# Substitutions in a minibinder against an alkyl hydroperoxide reductase

An isoleucine follows a pair of glycines in a loop of the target, an alkyl hydroperoxide reductase from Actinoplanes. It offers a greasy side chain beside a stretch of nearly bare backbone.

Target sequence: MRAVTGLLACLPLFLGACAADAEAADSPFAACTALPSTPTANSLPDLKLPCFTGQEQVSLRSLRGPAVVNIWASWCQPCRKELPIMQQLADTAGDRLTVLGVDTGDSREAGASFAADKSVTFPTLFDEDRKLVNAVGGINLPVTVFLDATGKTYVNLLPLDAAKLTAMIKEHTGVAVTL

Starting binder, 94 residues: QKNYLTEDSIPQIVTQLLYIVKNKDDKYEEKLEEFFSRAGKRVLEFFEKHEDKIEKTYEEEIDEYYDDKDKYKEQFKIIKKIVKKVAKKLKKKQ

Folding the sequences together gives this model.
């Protein structure tokens, strides 16, 4: 004599809903799984930062150049004009040059809303504690780090327009782009 | 471990400092303190190590592009004072 009626009704309904809600936070950014990696360490700081989309930890030292790492925040006024230029770069360069964002000293909601307003979708890391900008000696945003194919870096501390960005990409990565 | 700040960084740091002090807001000293507090140890040490070159570059920028040169040159003395103040605070938090 067994009473089994109560076990079947409870289990399937509760497990799926809770997990989906926790992982359903909106993000305008592409997943970081597409970022090119290499076993040869570059000269970026030895940091791991969470991907904005999902929570996968990304090692900056494993990033394969050539790349542009753009450090920004929603509260950064010069970033408003620069982020669309960075998105145009990502669209124009394709696989020839990686564009990686780092949302710094921000809330996830503010960073996502700001990027969505600018139609910015390139892969982005979340750096609430300002670890990367502090490690490279930046203070004000934006800061742009150029990474070449040999793993060498150059740190730019000032906002960039399209002409300056194009020139610095050529100089510090060897990649020619038209913006 | 790696020092990402080089002599090429000096003009860019000067430009950021001039943005703060050319604002006619009476609170530029608070903004400078906030700027250097966010900067952390590496930027403060770089500033102190290269203070004379930073000061020279600051004065050259003022002489070339600004009308009220004496005002901005006096403000660099305040910048140096604030750097020392913030550097002392950061050492005590260790």
């Amino acid at each position: 004599m067994r009473a089994v009626t109560g076990l079947l009704a409870c289990l399937p309904l509760f497990l799926g809903a809770c997990a989906a809600d926790a992982e359903a936070a909106d993000s305008p950014f592409a997943a970081c799984t597409a970022l090119p990696s290499t076993p040869t360490a570059n000269s970026l700081p030895d940091l791991k930062l969470p991907c904005f989309t999902g929570q996968e930890q990304v090692s900056l030292r494993s990033l394969r150049g050539p790349a542009v790492v753009n450090i920004w925040a929603s509260w950064c006024q010069p970033c408003r004009k620069e982020l669309p230029i960075m998105q145009q770069l990502a669209d124009t360069a394709g696989d020839r040059l990686t564009v990686l964002g780092v949302d710094t000293g921000d809330s996830r909601e503010a960073g996502a809303s700001f990027a969505a307003d600018k139609s910015v979708t390139f892969p982005t890391l979340f750096d609430e504690d300002r670890k990367l900008v502090n490690a490279v000696g930046g203070i004000n945003l934006p800061v742009t780090v150029f990474l070449d194919a040999t793993g060498k870096t150059y740190v730019n501390l000032l906002p960039l327009d399209a002409a300056k960005l194009t020139a610095m990409i050529k100089e510090h990565t060897g990649v020619a782009v038209t913006l | 471990q790696k020092n990402y700040l080089t002599e090429d960084s000096i003009p860019q740091i000067v430009t950021q400092l001039l943005y703060i002090v050319k604002n006619k807001d009476d609170k530029y000293e608070e903004k400078l303190e906030e700027f250097f507090s966010r900067a952390g140890k590496r930027v403060l040490e770089f500033f102190e190590k290269h203070e004379d070159k930073i000061e020279k570059t600051y004065e050259e920028e003022i002489d070339e592009y600004y009308d009220d040169k004496d005002k901005y040159k006096e403000q660099f003395k305040i910048i140096k004072k604030i750097v020392k103040k913030v550097a002392k605070k950061l050492k005590k938090k260790q």

All structures and effects described here came from computational prediction and assessment of the interface, not from measurement.

In the starting model, that isoleucine, I139, lay against binder residues F35, A39 and V43. The binder's first helix met target L157 and L158, and its N-terminal loop reached target S43 and P45. Each mutant was compared with the baseline, the best design up to that point.

## D8E

The modelled interface deteriorated with D8E. Binder D8, in the first helix, had only grazed target Y154, and the mutant could not be placed reliably on the target. Glutamate keeps the charge and adds a methylene, and so faint a contact did not explain the loss.

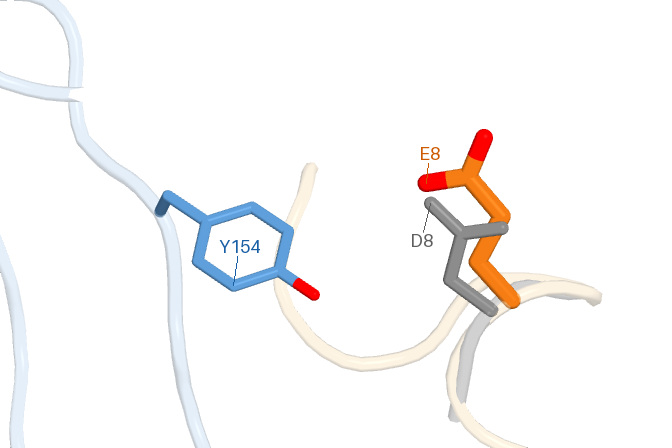
D8E is overlaid on the baseline pose near target Y154, with the old side chain gray, the new one orange and target residues blue. Only one of the repeated predictions is pictured each time, with dashes for its possible hydrogen bonds; the discussion ignores those that don't recur across predictions.

## S9R

Under S9R, the modelled interface deteriorated. Binder S9, also in the first helix, had brushed target L157, whereas the arginine mutant had no dependable pose. A long, flexible, charged side chain may have been hard to accommodate beside that leucine.

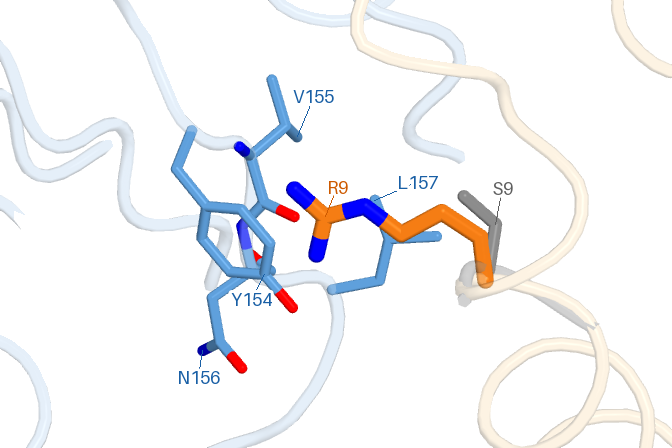
S9R is overlaid on the baseline pose near target Y154, V155, N156 and L157.

## Y4H

Y4H made the modelled interface deteriorate. From the binder's N-terminal loop, Y4 had hydrogen-bonded to the backbone of target S43 and rested against P45, V136 and V155. With histidine, the binder's placement became uncertain. The smaller, more polar ring probably could not both cover this hydrophobic patch and reach the backbone.

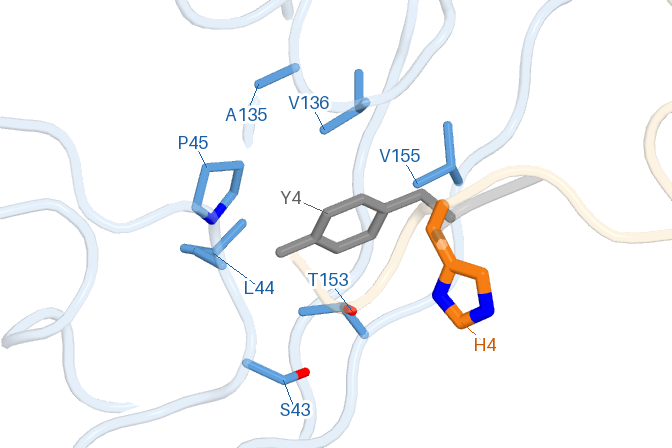
Y4H is overlaid on the baseline pose among target S43, L44, P45, A135, V136, T153 and V155.

## K2H

With K2H, the modelled interface deteriorated. Binder K2 had lain against target S43, and the mutant yielded no trustworthy arrangement. Lysine's flexible chain may have followed this surface better than a short, rigid ring could, though the contact was thin evidence.

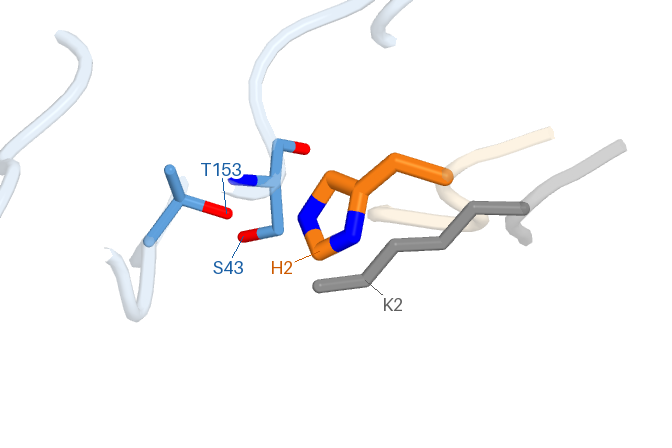
K2H is overlaid on the baseline pose near target S43 and T153.

## V43L

The substitution V43L caused the modelled interface to deteriorate. Binder V43, in the third helix, had nestled against target G137 and I139, but the leucine mutant found no convincing position. Leucine is hydrophobic too, so shape was the likelier problem against the shallow surface a glycine provides.

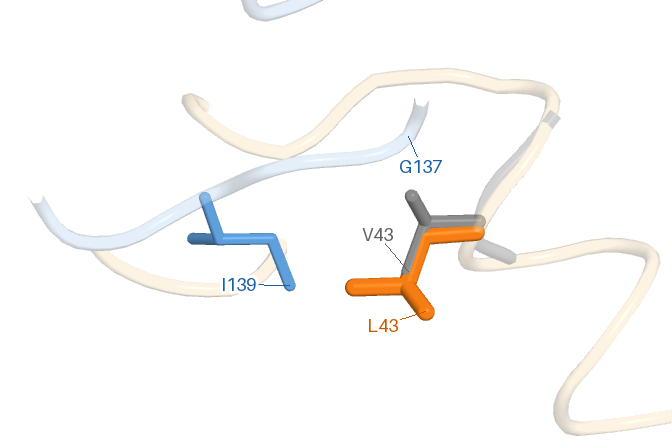
V43L is overlaid on the baseline pose beside target G137 and I139.

## Y19M

The modelled interface improved with Y19M, and this mutant became the baseline. Neither tyrosine nor methionine at this position in the binder's first helix kept a consistent contact with the target. Elsewhere, binder R38 gained a hydrogen bond to target N140. The benefit was presumably indirect, perhaps through the packing of the binder's helices, but the contacts did not reveal how.

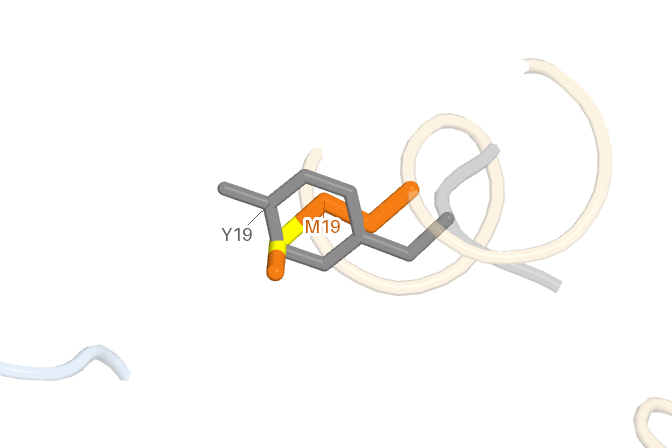
Y19M is shown with no target residue near enough to be drawn.

## V43A

With V43A, the modelled interface deteriorated sharply. Alanine removed the methyl branches with which binder V43 had met target G137 and I139, and the pose became unreliable. Since both a larger and a smaller side chain had fared worse, valine's compact, branched shape seemed to match the space.

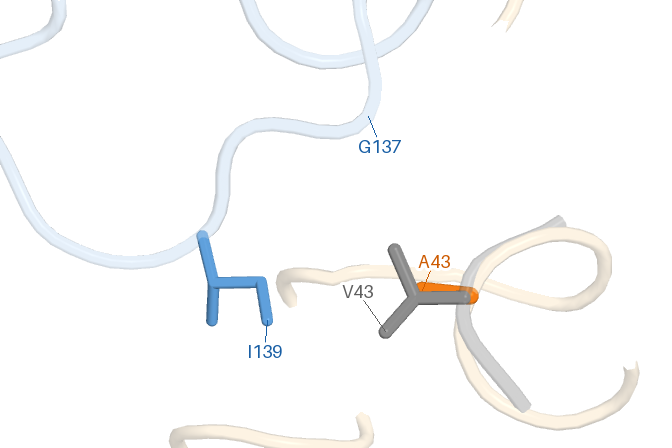
V43A is overlaid on the baseline pose beside target G137 and I139.

## Q12K

Q12K made the modelled interface deteriorate severely. Binder Q12, in the first helix, had hydrogen-bonded to the backbone of target L157 while lying against L157 and L158. The lysine mutant had no credible placement. Glutamine's neutral amide can both donate and accept hydrogen bonds, whereas lysine only donates and would probably have brought a charge close to the leucines.

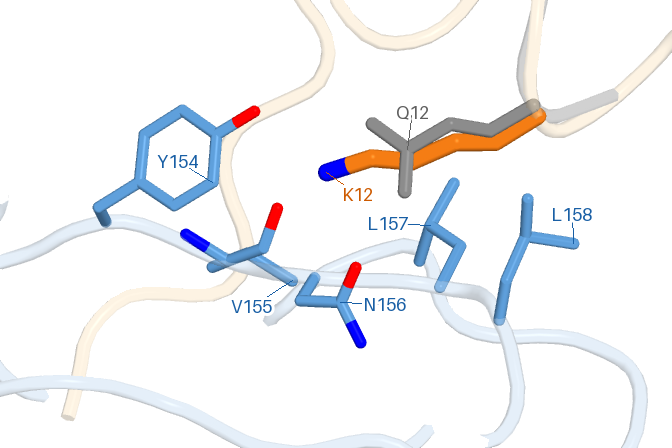
Q12K is overlaid on the baseline pose near target Y154, V155, N156, L157 and L158.

## D67E

After D67E, the modelled interface deteriorated. This binder loop position made no lasting contact with the target as either aspartate or glutamate, so the contacts left the result unexplained.

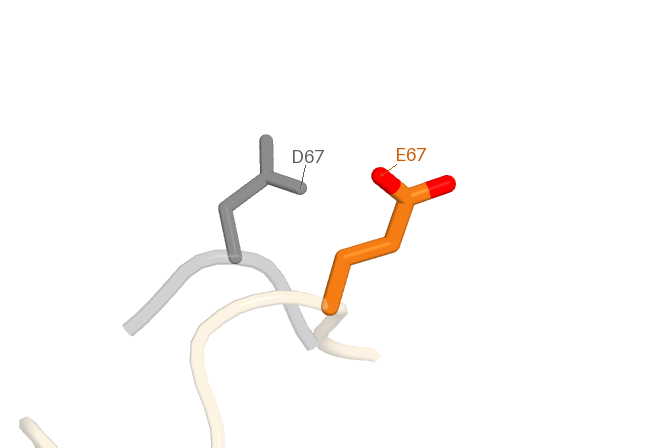
D67E is shown with no target residue within drawing range.

## A39E

The modelled interface deteriorated markedly with A39E. Binder A39, in the second helix, had set its methyl group against target I139, and the mutant could not be positioned with confidence. Glutamate likely crowded this close approach and pushed a carboxylate toward a hydrophobic side chain that could not replace its surrounding water.

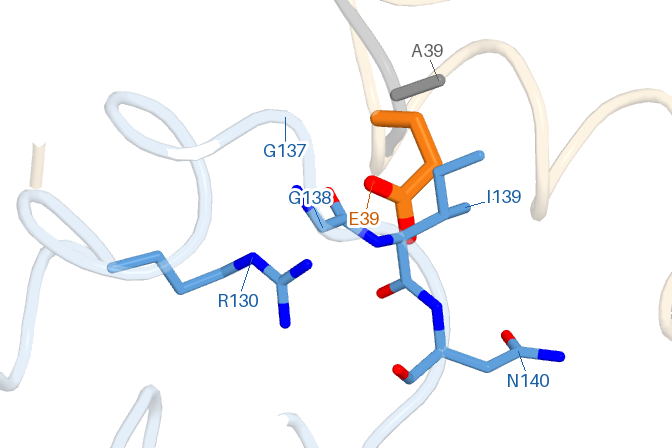
A39E is overlaid on the baseline pose near target R130, G137, G138, I139 and N140.

## F35D

F35D improved the modelled interface greatly and was carried forward with Y19M. Binder F35, in the second helix, had leaned on target I139 and N140. Aspartate gave up the isoleucine but stayed against N140 and hydrogen-bonded to it, while binder R38 lost its own bond to that asparagine.

The first helix gained contacts as well: binder I13 met target I139 and L157, and binder Q16 hydrogen-bonded to the backbone of I139. Removing the bulky ring may have let that helix settle closer, while the carboxylate gave the asparagine's amide a suitable partner.

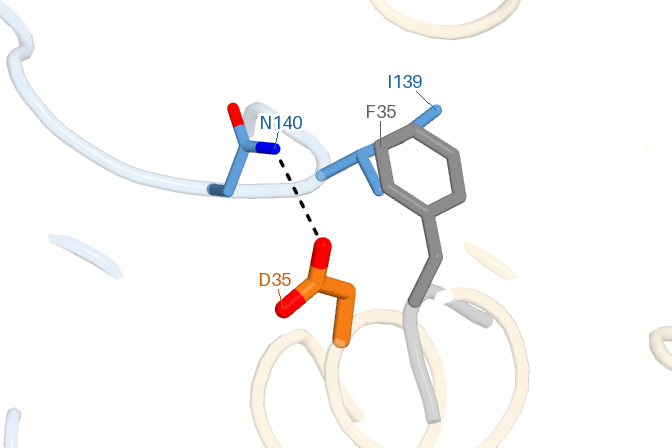
F35D is shown beside target I139 and N140.

## L17Y

With L17Y, the modelled interface deteriorated steeply. Leucine and tyrosine at this position in the binder's first helix both touched target I139. However, binder Q16 lost its hydrogen bonds to N140 and the I139 backbone, and binder I13 lost touch with target L157. A new bond from binder K31 to target N140 did not compensate. The larger ring probably displaced its neighbours even as it kept its own contact.

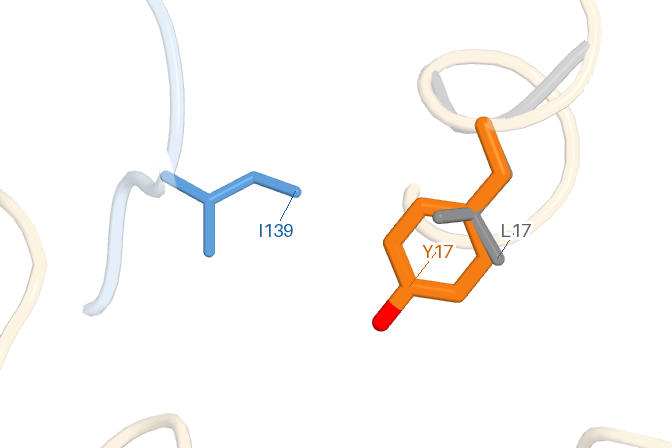
L17Y is shown beside target I139.

## S9H

The modelled interface improved with S9H, which joined Y19M and F35D in the baseline. Binder S9 had by then no persistent target contact. Histidine hydrogen-bonded to the backbone of target V155 and lay against L157. Binder L5 also reached L157 and binder Q12 gained a hydrogen bond to target Y154, although binder V43 lost contact with target G137.

A compact, often neutral ring could apparently cover the leucine and bond to the strand in a way that arginine had not. That comparison was imperfect, because S9R had been tried on the starting design.

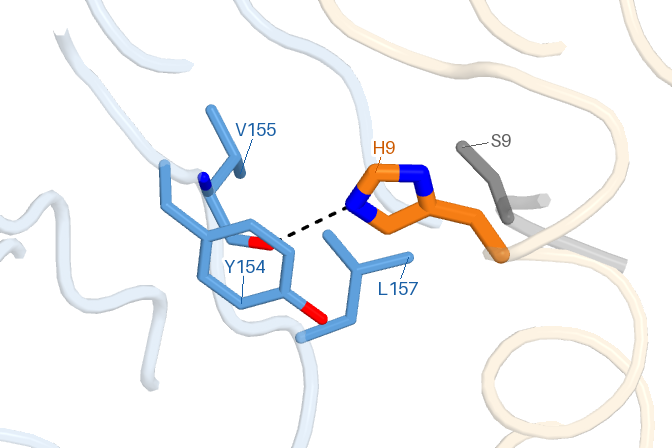
S9H is shown near target Y154, V155 and L157.

## I13V

I13V left the modelled interface essentially unchanged, and the baseline kept isoleucine. In the binder's first helix, I13 had rested against target I139 and L157, which the shorter valine only skimmed. Close packing by the extra methyl group therefore seemed dispensable.

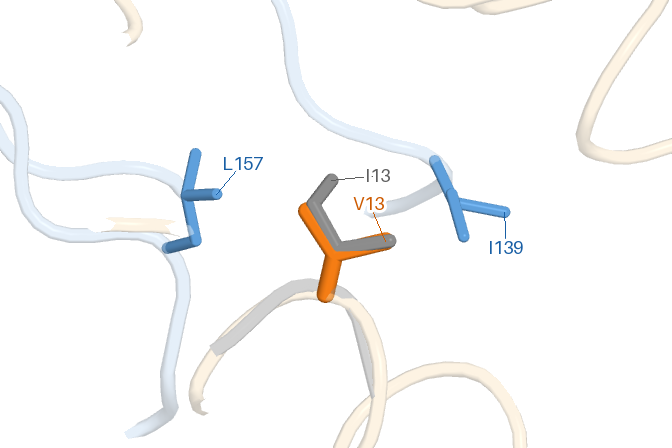
I13V is shown near target I139 and L157.

## A39V

On introducing A39V, the modelled interface deteriorated. Valine still touched target I139, as binder A39 had, and binder V43 regained target G137. But binder I13 lost target I139 and L157, and binder Q16 lost its bond to the I139 backbone. Binder R38 also came near the like charge of target R130. Together with A39E, this suggested that extra bulk here disturbed the fit around the isoleucine, even without a charge.

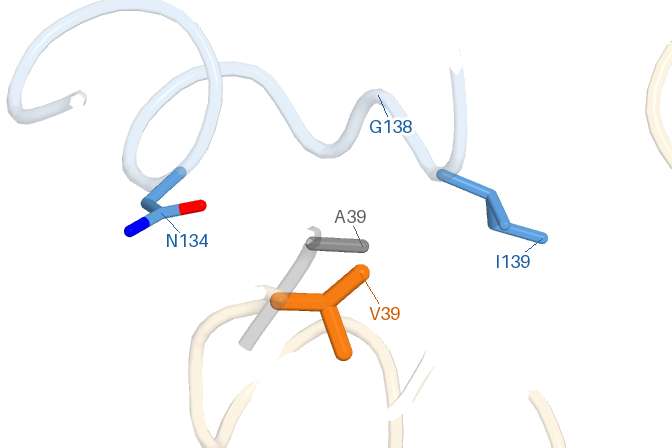
A39V is shown near target N134, G138 and I139.

## The resulting design

The best design overall carried Y19M, F35D and S9H. Its modelled interface was confidently placed and had improved greatly over the start, although real binding remained unknown.

Final sequence: QKNYLTEDHIPQIVTQLLMIVKNKDDKYEEKLEEDFSRAGKRVLEFFEKHEDKIEKTYEEEIDEYYDDKDKYKEQFKIIKKIVKKVAKKLKKKQ

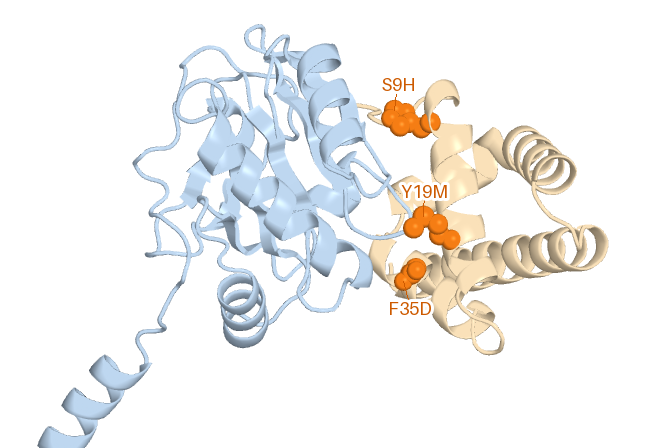
The whole final complex is shown with the target pale blue, the binder pale orange and the side chains that differ from the start as orange spheres.

## What this target wants from a binder

The predictions favored closely fitted hydrophobic side chains around target I139, which was met by binder I13, L17, F36 and A39. Alanine suited position 39, leucine did better than tyrosine at 17, and position 13 tolerated valine. Nearby, valine at 43 suited the target's glycine stretch better than leucine or alanine. Beside target N140, a short hydrogen-bonding aspartate at 35 was preferred to phenylalanine.

They also favored side chains that combined packing with hydrogen bonds to the target's backbone: binder Y4 to S43, H9 to V155, Q12 to L157, and Q16 to I139 and L157. Binder R38 lay against target W75 and R130, but that position was never varied. Away from the contact surface, the models preferred methionine at 19 and aspartate at 67 for unclear reasons.

The changes they disfavored were added bulk around target I139, long charged side chains at binder positions 9, 12 and 39, and histidine at 2 or 4. Even a conservative swap such as D8E proved costly in the models.